Client: The target is the archaeal UPF0235 protein HY449_04170: MEKAGGEMIIHVKVKPKSGKREVESFGDGRYLVYLKEPPENGRANIELLNVLSKFLGTPATRIKIKTGFTSNNKMLEVS

The starting antibody Fv, numbered sequentially along each chain, with H: and L: marking heavy and light residues and target residues left unprefixed, is: VH: QVQLQQSGPRLVRPSQTLSLTCAISGDSVNIKFVSWSWIRQSPSRGLEWLGRTDYYGDWDNDYAVSVKSRITVNPDTSRNQFTLQLNSVTPEDTALYYCARTEWGGDTTGLEFDYWGQGTLVTVSS VL: QSALTQPASVSGSPGQSITISCTGTSSVADYLKYLSWYQQHPDKAPKVLLYEVSKRPSGVSSRFSGSKSGNTASLTISGLQAEDQADYHCSSVDGDNHFVFGGGTKLTVL

In silico complex, binder last:
């Protein structure tokens, strides 16, 4: 986490259909996230929020995709 | 310290493929959290981002909607470079083409192009 | 046609301050907090001047400042100098993390 309190931007590269659920942290709010779900119909995005919620210890409702909705390169806001 | 050196032909005929190369020094093309883009500039359209490639164990590409059906960006780790291929060109593709780098994350949002190639003016004409 | 609209030209005299605007349409307006400004001299590649609206990279003069209000970002150049004569471009992203550039502004120093 780069900031305590308030909103924080994180940078996520997503690998959908990877056969695993795993988060790799590179520091400075940068993450590589492996997901099992395919990208279609927003399924990978739902899985992403749940995986990040568990990893960061933050409710999924406090994690919002800001840009990259259909891209593997995403910026998310953690409040 | 990072330098981007462009090469490629300056004249392309309509319906052919435009191919340009961007050679990288001071960085490896496959560094994680760095993206490599092609951007073009014309008097009528200004600066226009075309697409990018980046590497996280395998290569991932993302292309502007306007060119998605015609564009490929090809990284080459052995030569430490990346190429632009734009198929089926028309005179509207005449532009000054740049390669450029972003660093995704770090102490910035990763949404600025911090290093640029020198530019290649490509004319599409019969 | 760009989702970021800039005036085509602005002018000023040495020592004056000038402001260049960059206005986002609805597709880009929500992303103006990520906006960058580039300076481009003739026959040169663009060079980043500001990022995240108002942050200056190392080596960029404090004469260049940025702000935003509503759907408009602004680049202000104070103490205008002849070397500031250049094209200025704004850039941000859309909802798919694709880059968008403004049409560019030609600054003439009289």
């Amino acid at each position: 986490m780069e900031k305590a309190g308030g909103e924080m931007i994180i940078h996520v590269k997503v690998k959908p259909k990877s056969g695993k659920r795993e988060v790799e942290s590179f520091g400075d709010g940068r993450y590589l996230v492996y997901l099992k779900e395919p990208p279609e119909n927003g399924r990978a995005n739902i899985e992403l929020l749940n995986v990040l919620s568990k990893f960061l210890g933050t409710p999924a409702t406090r994690i919002k995709i800001k840009t990259g909705f259909t891209s593997n390169n995403k910026m998310l806001e953690v409040s | 310290q990072v330098q981007l050196q462009q090469s490629g032909p300056r004249l392309v005929r309509p319906s052919q493929t435009l191919s340009l190369t961007c050679a990288i020094s001071g960085d490896s093309v496959n560094i994680k959290f760095v993206s490599w883009s092609w951007i073009r500039q014309s008097p009528s359209r200004g600066l226009e981002w075309l697409g990018r490639t980046d590497y996280y164990g395998d290569w991932d590409n993302d292309y502007a909607v306007s060119v998605k059906s015609r564009i490929t960006v090809n990284p080459d780790t052995s030569r430490n470079q990346f190429t632009l291929q734009l198929n089926s060109v028309t005179p509207e593709d005449t532009a000054l083409y740049y390669c450029a780098r972003t660093e995704w994350g770090g102490d910035t949002t990763g949404l600025e192009f911090d290093y640029w190639g020198q530019g290649t003016l490509v004319t599409v004409s019969s | 046609q760009s989702a970021l609209t800039q005036p085509a030209s602005v002018s000023g005299s040495p020592g004056q301050s000038i402001t260049i605007s960059c206005t986002g349409t609805s597709s880009v307006a929500d992303y103006l907090k990520y906006l960058s400004w580039y300076q481009q001299h003739p026959d040169k590649a663009p060079k980043v001047l500001l990022y995240e609206v108002s942050k200056r990279p190392s080596g960029v003069s404090s004469r260049f400042s940025g702000s935003k209000s509503g759907n408009t970002a602004s680049l202000t150049i104070s103490g205008l100098q002849a070397e500031d004569q250049a094209d200025y471009h704004c850039s941000s992203v859309d909802g798919d993390n694709h880059f968008v550039f403004g049409g560019g502004t030609k600054l003439t120093v009289l």

Consultant: All structures and effects on binding discussed here are computed predictions, not measurements.

Client: What does H:F33→I in CDR-H1 do?

Consultant: Predicted binding is greatly reduced. The phenylalanine rests against target F26, R30 and Y31, whereas the isoleucine variant cannot be placed with confidence. A flat ring probably suits this patch better than a branched side chain, but without a reliable structure that is tentative. The starting design remains the reference.

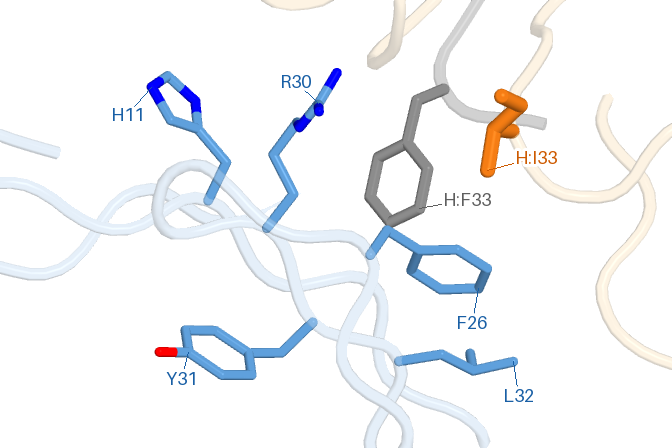
H:F33→I, with the old side chain in gray, the new one in orange, and target H11, F26, R30, Y31 and L32 in blue. Here and below, any dashes link polar atoms that lie close in one sampled model; some don't hold up in repeat predictions, and the text doesn't count them.

Client: And L:D94→A in CDR-L3?

Consultant: It ranks far worse. Alanine keeps the backbone hydrogen bond to target T67, but neighboring L:G95 loses its bonds to T67, G68 and F69. This suggests that the aspartate side chain holds the loop in a shape that lets its backbone meet the target.

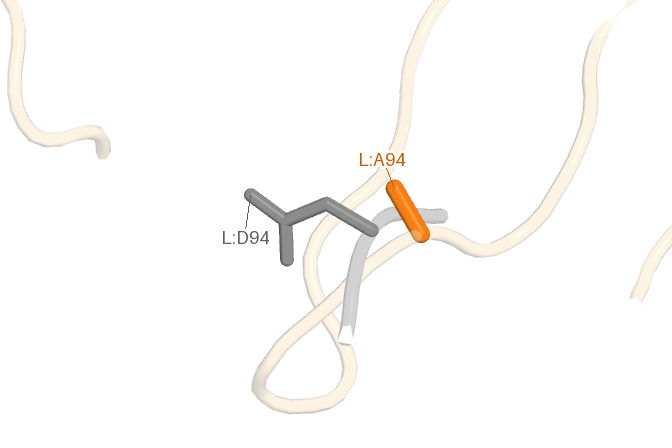
L:D94→A, with no target residue near enough to be drawn.

Client: What about L:G95→R, next door?

Consultant: Predicted binding is improved, and this variant becomes the reference. Arginine preserves the glycine's backbone hydrogen bonds to target T67, G68 and F69, and it also lies against F69. Its long side chain plausibly covers aromatic surface that glycine leaves bare.

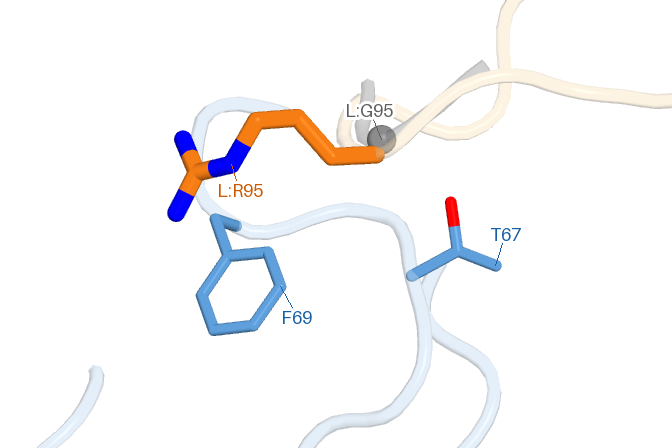
L:G95→R beside target T67 and F69.

Client: How does L:D96→I fare in the same loop?

Consultant: The calculation strongly disfavors it. Aspartate sits against target T70 and hydrogen-bonds to it, while isoleucine only grazes the stretch from T67 to S71. A hydrocarbon side chain cannot replace that bond, and it seems to find no packing in compensation.

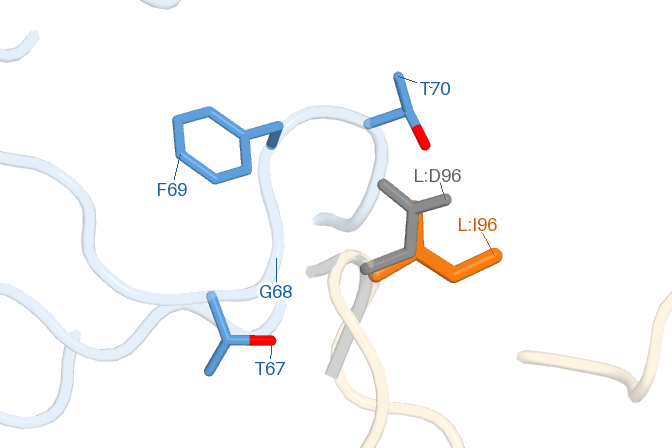
L:D96→I with target T67, G68, F69 and T70.

Client: Suppose the new arginine is replaced, L:R95→S?

Consultant: Predicted affinity is much lower, so arginine stays. Serine makes the same backbone bonds to target T67, G68 and F69 and still touches F69, so the contacts do not explain the drop. Evidently, reaching F69 is not enough by itself.

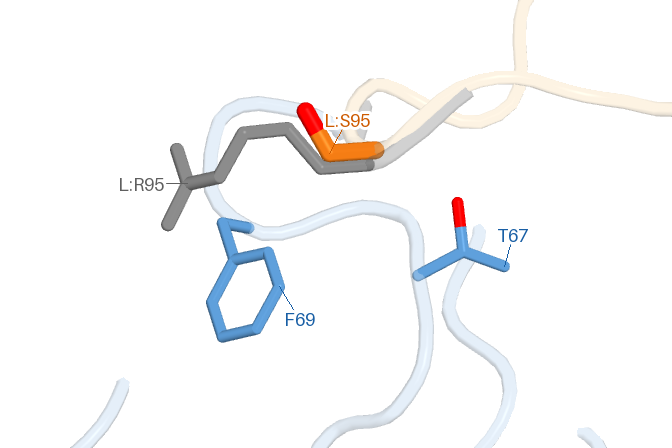
L:R95→S next to target T67 and F69.

Client: Moving to CDR-H3, what happens with H:T109→Y?

Consultant: This variant ranks far below the reference. Threonine contacts target M75 and hydrogen-bonds through its backbone to H11. Tyrosine keeps M75 and reaches I9, but the bond to H11 disappears. Fitting the large ring may shift the backbone, at a cost the added packing does not repay.

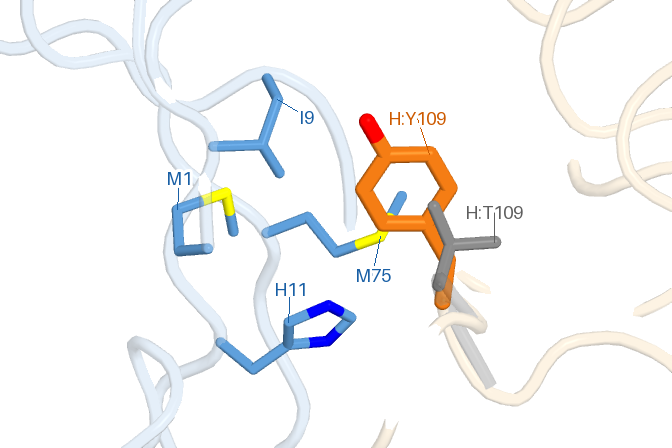
H:T109→Y among target M1, I9, H11 and M75.

Client: And H:G105→A, also in CDR-H3?

Consultant: Predicted binding falls sharply. Glycine and alanine both merely brush target R30, so the contacts offer no explanation. Glycine can adopt backbone angles that are difficult for other residues, and the loop may need that freedom here.

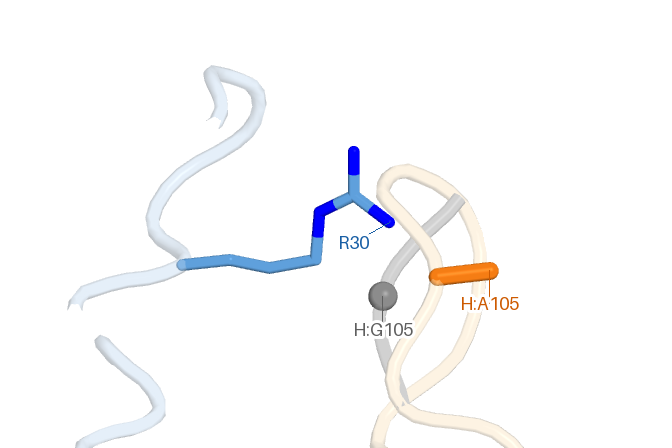
H:G105→A near target R30.

Client: What does H:Y56→Q do in CDR-H2?

Consultant: It ranks worse. Glutamine retains the tyrosine's contact with target K13 and its backbone hydrogen bond to K15, but it no longer meets L32. H:K32 also comes away from target F26. A flexible, polar amide is probably a poor substitute for a ring on this partly nonpolar surface.

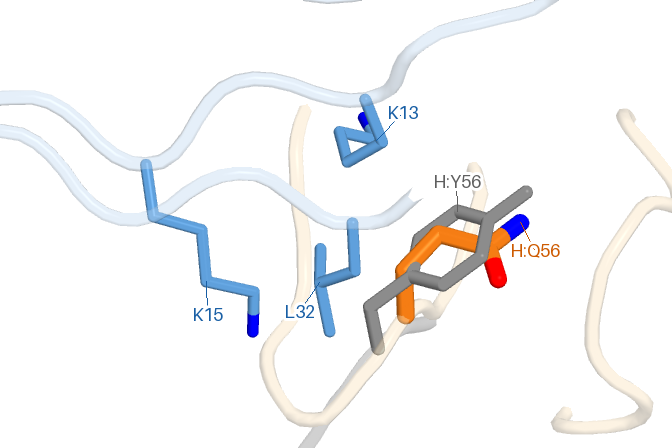
H:Y56→Q with target K13, K15 and L32.

Client: And H:Y56→F at the same position?

Consultant: Predicted affinity is higher, and the mutation joins L:G95→R in the reference. Phenylalanine keeps the packing against target K13 and L32 and the backbone bond to K15, while H:W104 gains contact with K13. Taken with the glutamine result, this suggests that the ring is the useful part and the hydroxyl is better omitted.

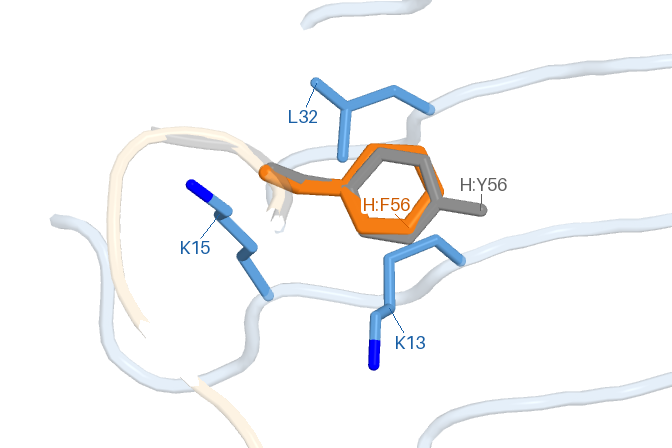
H:Y56→F with target K13, K15 and L32.

Client: Back in CDR-H3, how does H:G105→T compare?

Consultant: It is heavily disfavored by the calculation. Threonine itself only skims target D28, but adjacent H:W104 rearranges, leaving K13 and N73 for G29 and R30 and forming a hydrogen bond to H11. Since alanine also fares poorly, the likely lesson is that this part of the loop has little tolerance for a side chain.

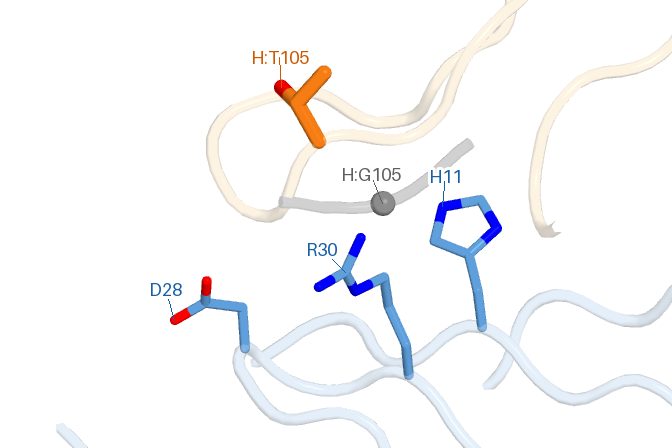
H:G105→T near target H11, D28 and R30.

Client: What about the tryptophan itself, H:W104→F?

Consultant: Predicted binding is much reduced. Tryptophan spans target H11, V12, K13 and N73, whereas phenylalanine reaches only H11. Being aromatic appears insufficient here: it probably takes the broad indole to bridge these separate strands of the target.

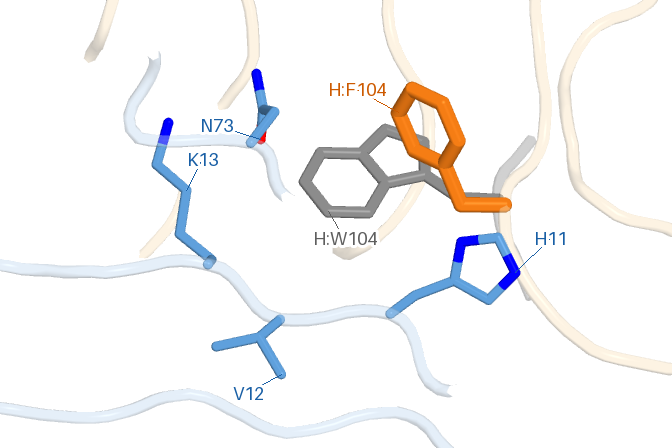
H:W104→F against target H11, V12, K13 and N73.

Client: How does H:D54→S in CDR-H2 rank?

Consultant: Far worse than the reference. Aspartate forms a salt bridge with target K13 and a hydrogen bond to N73, and the shorter, neutral serine hardly reaches either. H:F56 picks up F26 and Y31 but loses its backbone bond to K15, and H:F33 loses Y31. The carboxylate seems both to pair with the lysine and to keep nearby binder residues in position.

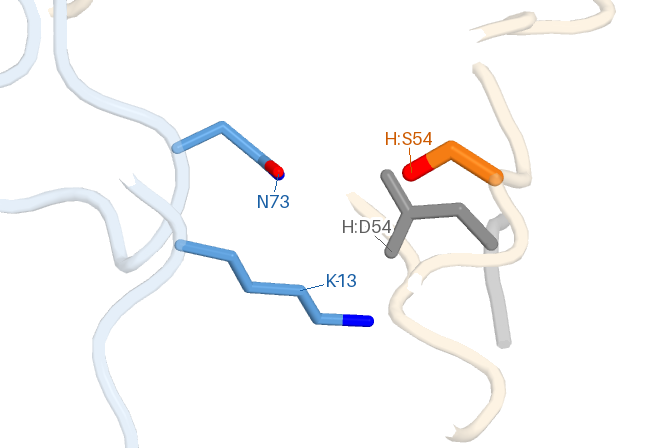
H:D54→S beside target K13 and N73.

Client: What is the prediction for L:K33→F in CDR-L1?

Consultant: Much lower predicted affinity. The lysine lies near the like charge of target K66, but in the reference it also forms a salt bridge with E77. Phenylalanine makes no lasting contact with the target. Elsewhere, H:D60 gains packing against N72 and H:F33 loses Y31. Relieving a possible repulsion apparently does not make up for sacrificing the attraction.

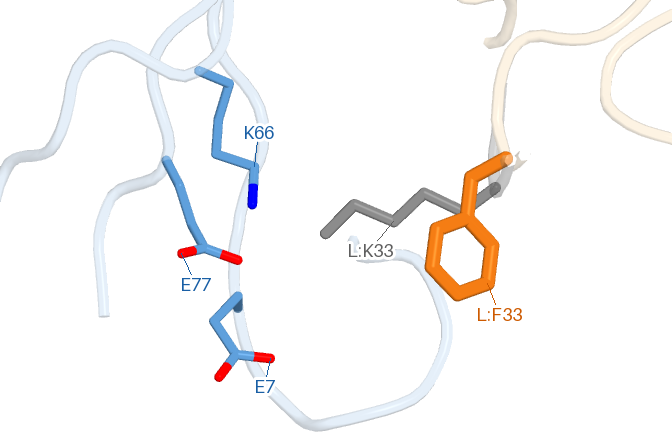
L:K33→F with target E7, K66 and E77.

Client: And H:D60→Y in CDR-H2?

Consultant: The calculation disfavors it by a wide margin. A salt bridge to target K13 and a hydrogen bond to N72 give way to simple packing against N72. H:F56 loses its bond to K15 and H:W104 its contact with K13, although L:D96 gains a bond to the T70 backbone. As with H:D54, negative charge beside K13 looks important.

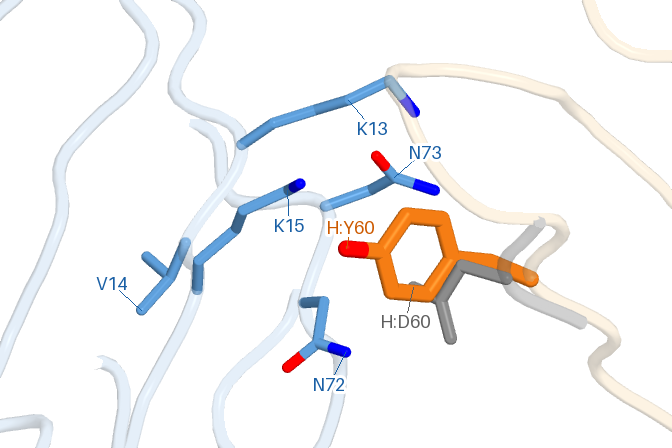
H:D60→Y among target K13, V14, K15, N72 and N73.

Client: In CDR-L3, what follows from L:N97→T?

Consultant: Predicted binding drops steeply. Asparagine lies against target T67, bonds to it through its own backbone, and reaches across to the backbone of N73. Threonine keeps the T67 contacts and adds hydrogen bonds to T67 and the G68 backbone, while L:D96 gains one to the T70 backbone. The link to N73 is gone, however, and it may matter more than the new bonds.

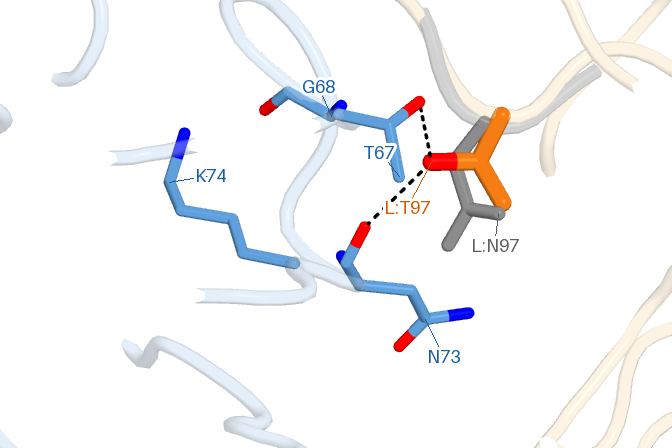
L:N97→T with target T67, G68, N73 and K74.

Client: What about H:G106→M in CDR-H3?

Consultant: It ranks much worse. Glycine makes only glancing contact with target D28 and R30, and methionine finds no stable partner, so lost contacts hardly account for the result. As at H:G105, the cost may lie in the shape of the loop.

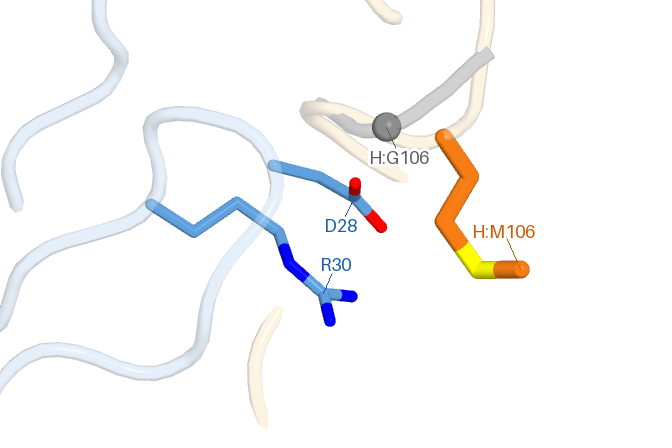
H:G106→M near target D28 and R30.

Client: How does L:N97→A fare?

Consultant: Predicted affinity is far lower. Alanine keeps the backbone bond to target T67 but gives up the packing there and the bond to the N73 backbone. H:W104 also loses K13, while L:D96 again gains a bond to the T70 backbone. Both replacements of L:N97 break the link to N73, which suggests that the asparagine's length and amide group are needed.

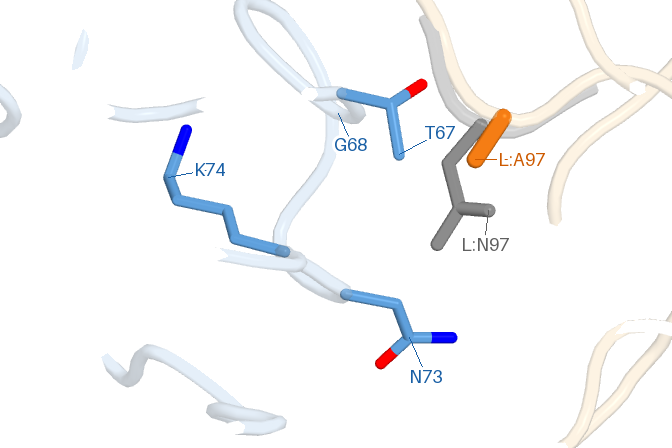
L:N97→A with target T67, G68, N73 and K74.

Client: And H:S35→F in CDR-H1?

Consultant: The calculation favors it, and it becomes the reference. Serine scarcely reaches target N73, whereas phenylalanine settles against it. H:F33 gains H11 and H:W104 gains K74 and M75, although H:F56 loses L32 and H:W104 loses K13. The ring plausibly fills spare room and adjusts how its aromatic neighbors sit.

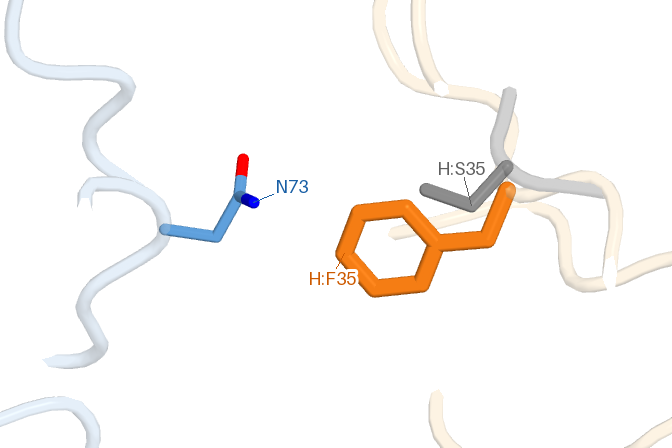
H:S35→F beside target N73.

Client: Which design ranks highest overall?

Consultant: The one carrying H:S35→F/H:Y56→F/L:G95→R. It ranks far better than the start, and its interface is predicted with confidence. Its sequence is: VH: QVQLQQSGPRLVRPSQTLSLTCAISGDSVNIKFVFWSWIRQSPSRGLEWLGRTDYFGDWDNDYAVSVKSRITVNPDTSRNQFTLQLNSVTPEDTALYYCARTEWGGDTTGLEFDYWGQGTLVTVSS VL: QSALTQPASVSGSPGQSITISCTGTSSVADYLKYLSWYQQHPDKAPKVLLYEVSKRPSGVSSRFSGSKSGNTASLTISGLQAEDQADYHCSSVDRDNHFVFGGGTKLTVL

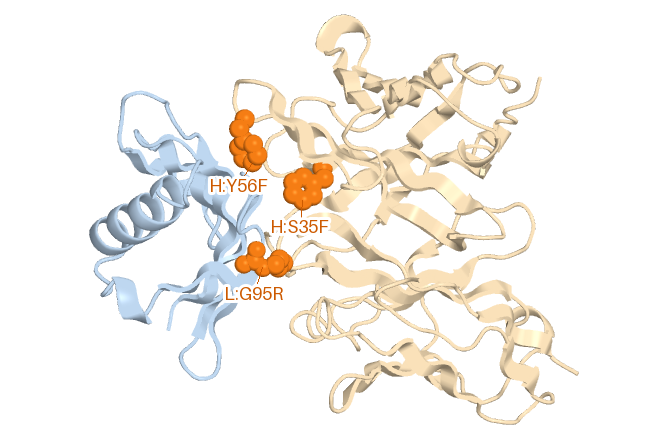
The whole final complex, with the target in pale blue, the binder in pale orange, and side chains that differ from the start as orange spheres.

Client: So what does this target want from a binder?

Consultant: The predictions favor aromatic rings over its strands: H:F33 on F26, R30 and Y31, H:F35 on N73, H:F56 on K13, and the large H:W104 stretching from H11 to M75. They also favor acidic partners for target K13, supplied by H:D54 and H:D60. H:D58 pairs similarly with K15, though no variant tests it.

Along target T67 to T70, the modelled interface relies on backbone hydrogen bonds from CDR-L3, yet side chains still matter. The preferred set is L:D94, which probably supports the loop, L:R95 against F69, L:D96 bonded to T70, and L:N97 reaching the N73 backbone.

The predictions argue against adding side chains at H:G105 or H:G106, shrinking H:W104, or removing the rings of H:F33 and H:F56. They also disfavor trading polar contacts for hydrophobic bulk at H:D60, H:T109, L:K33 and L:D96. Added bulk is favored where a small residue can grow toward the target while the existing hydrogen bonds and charge pairs with K13 stay in place.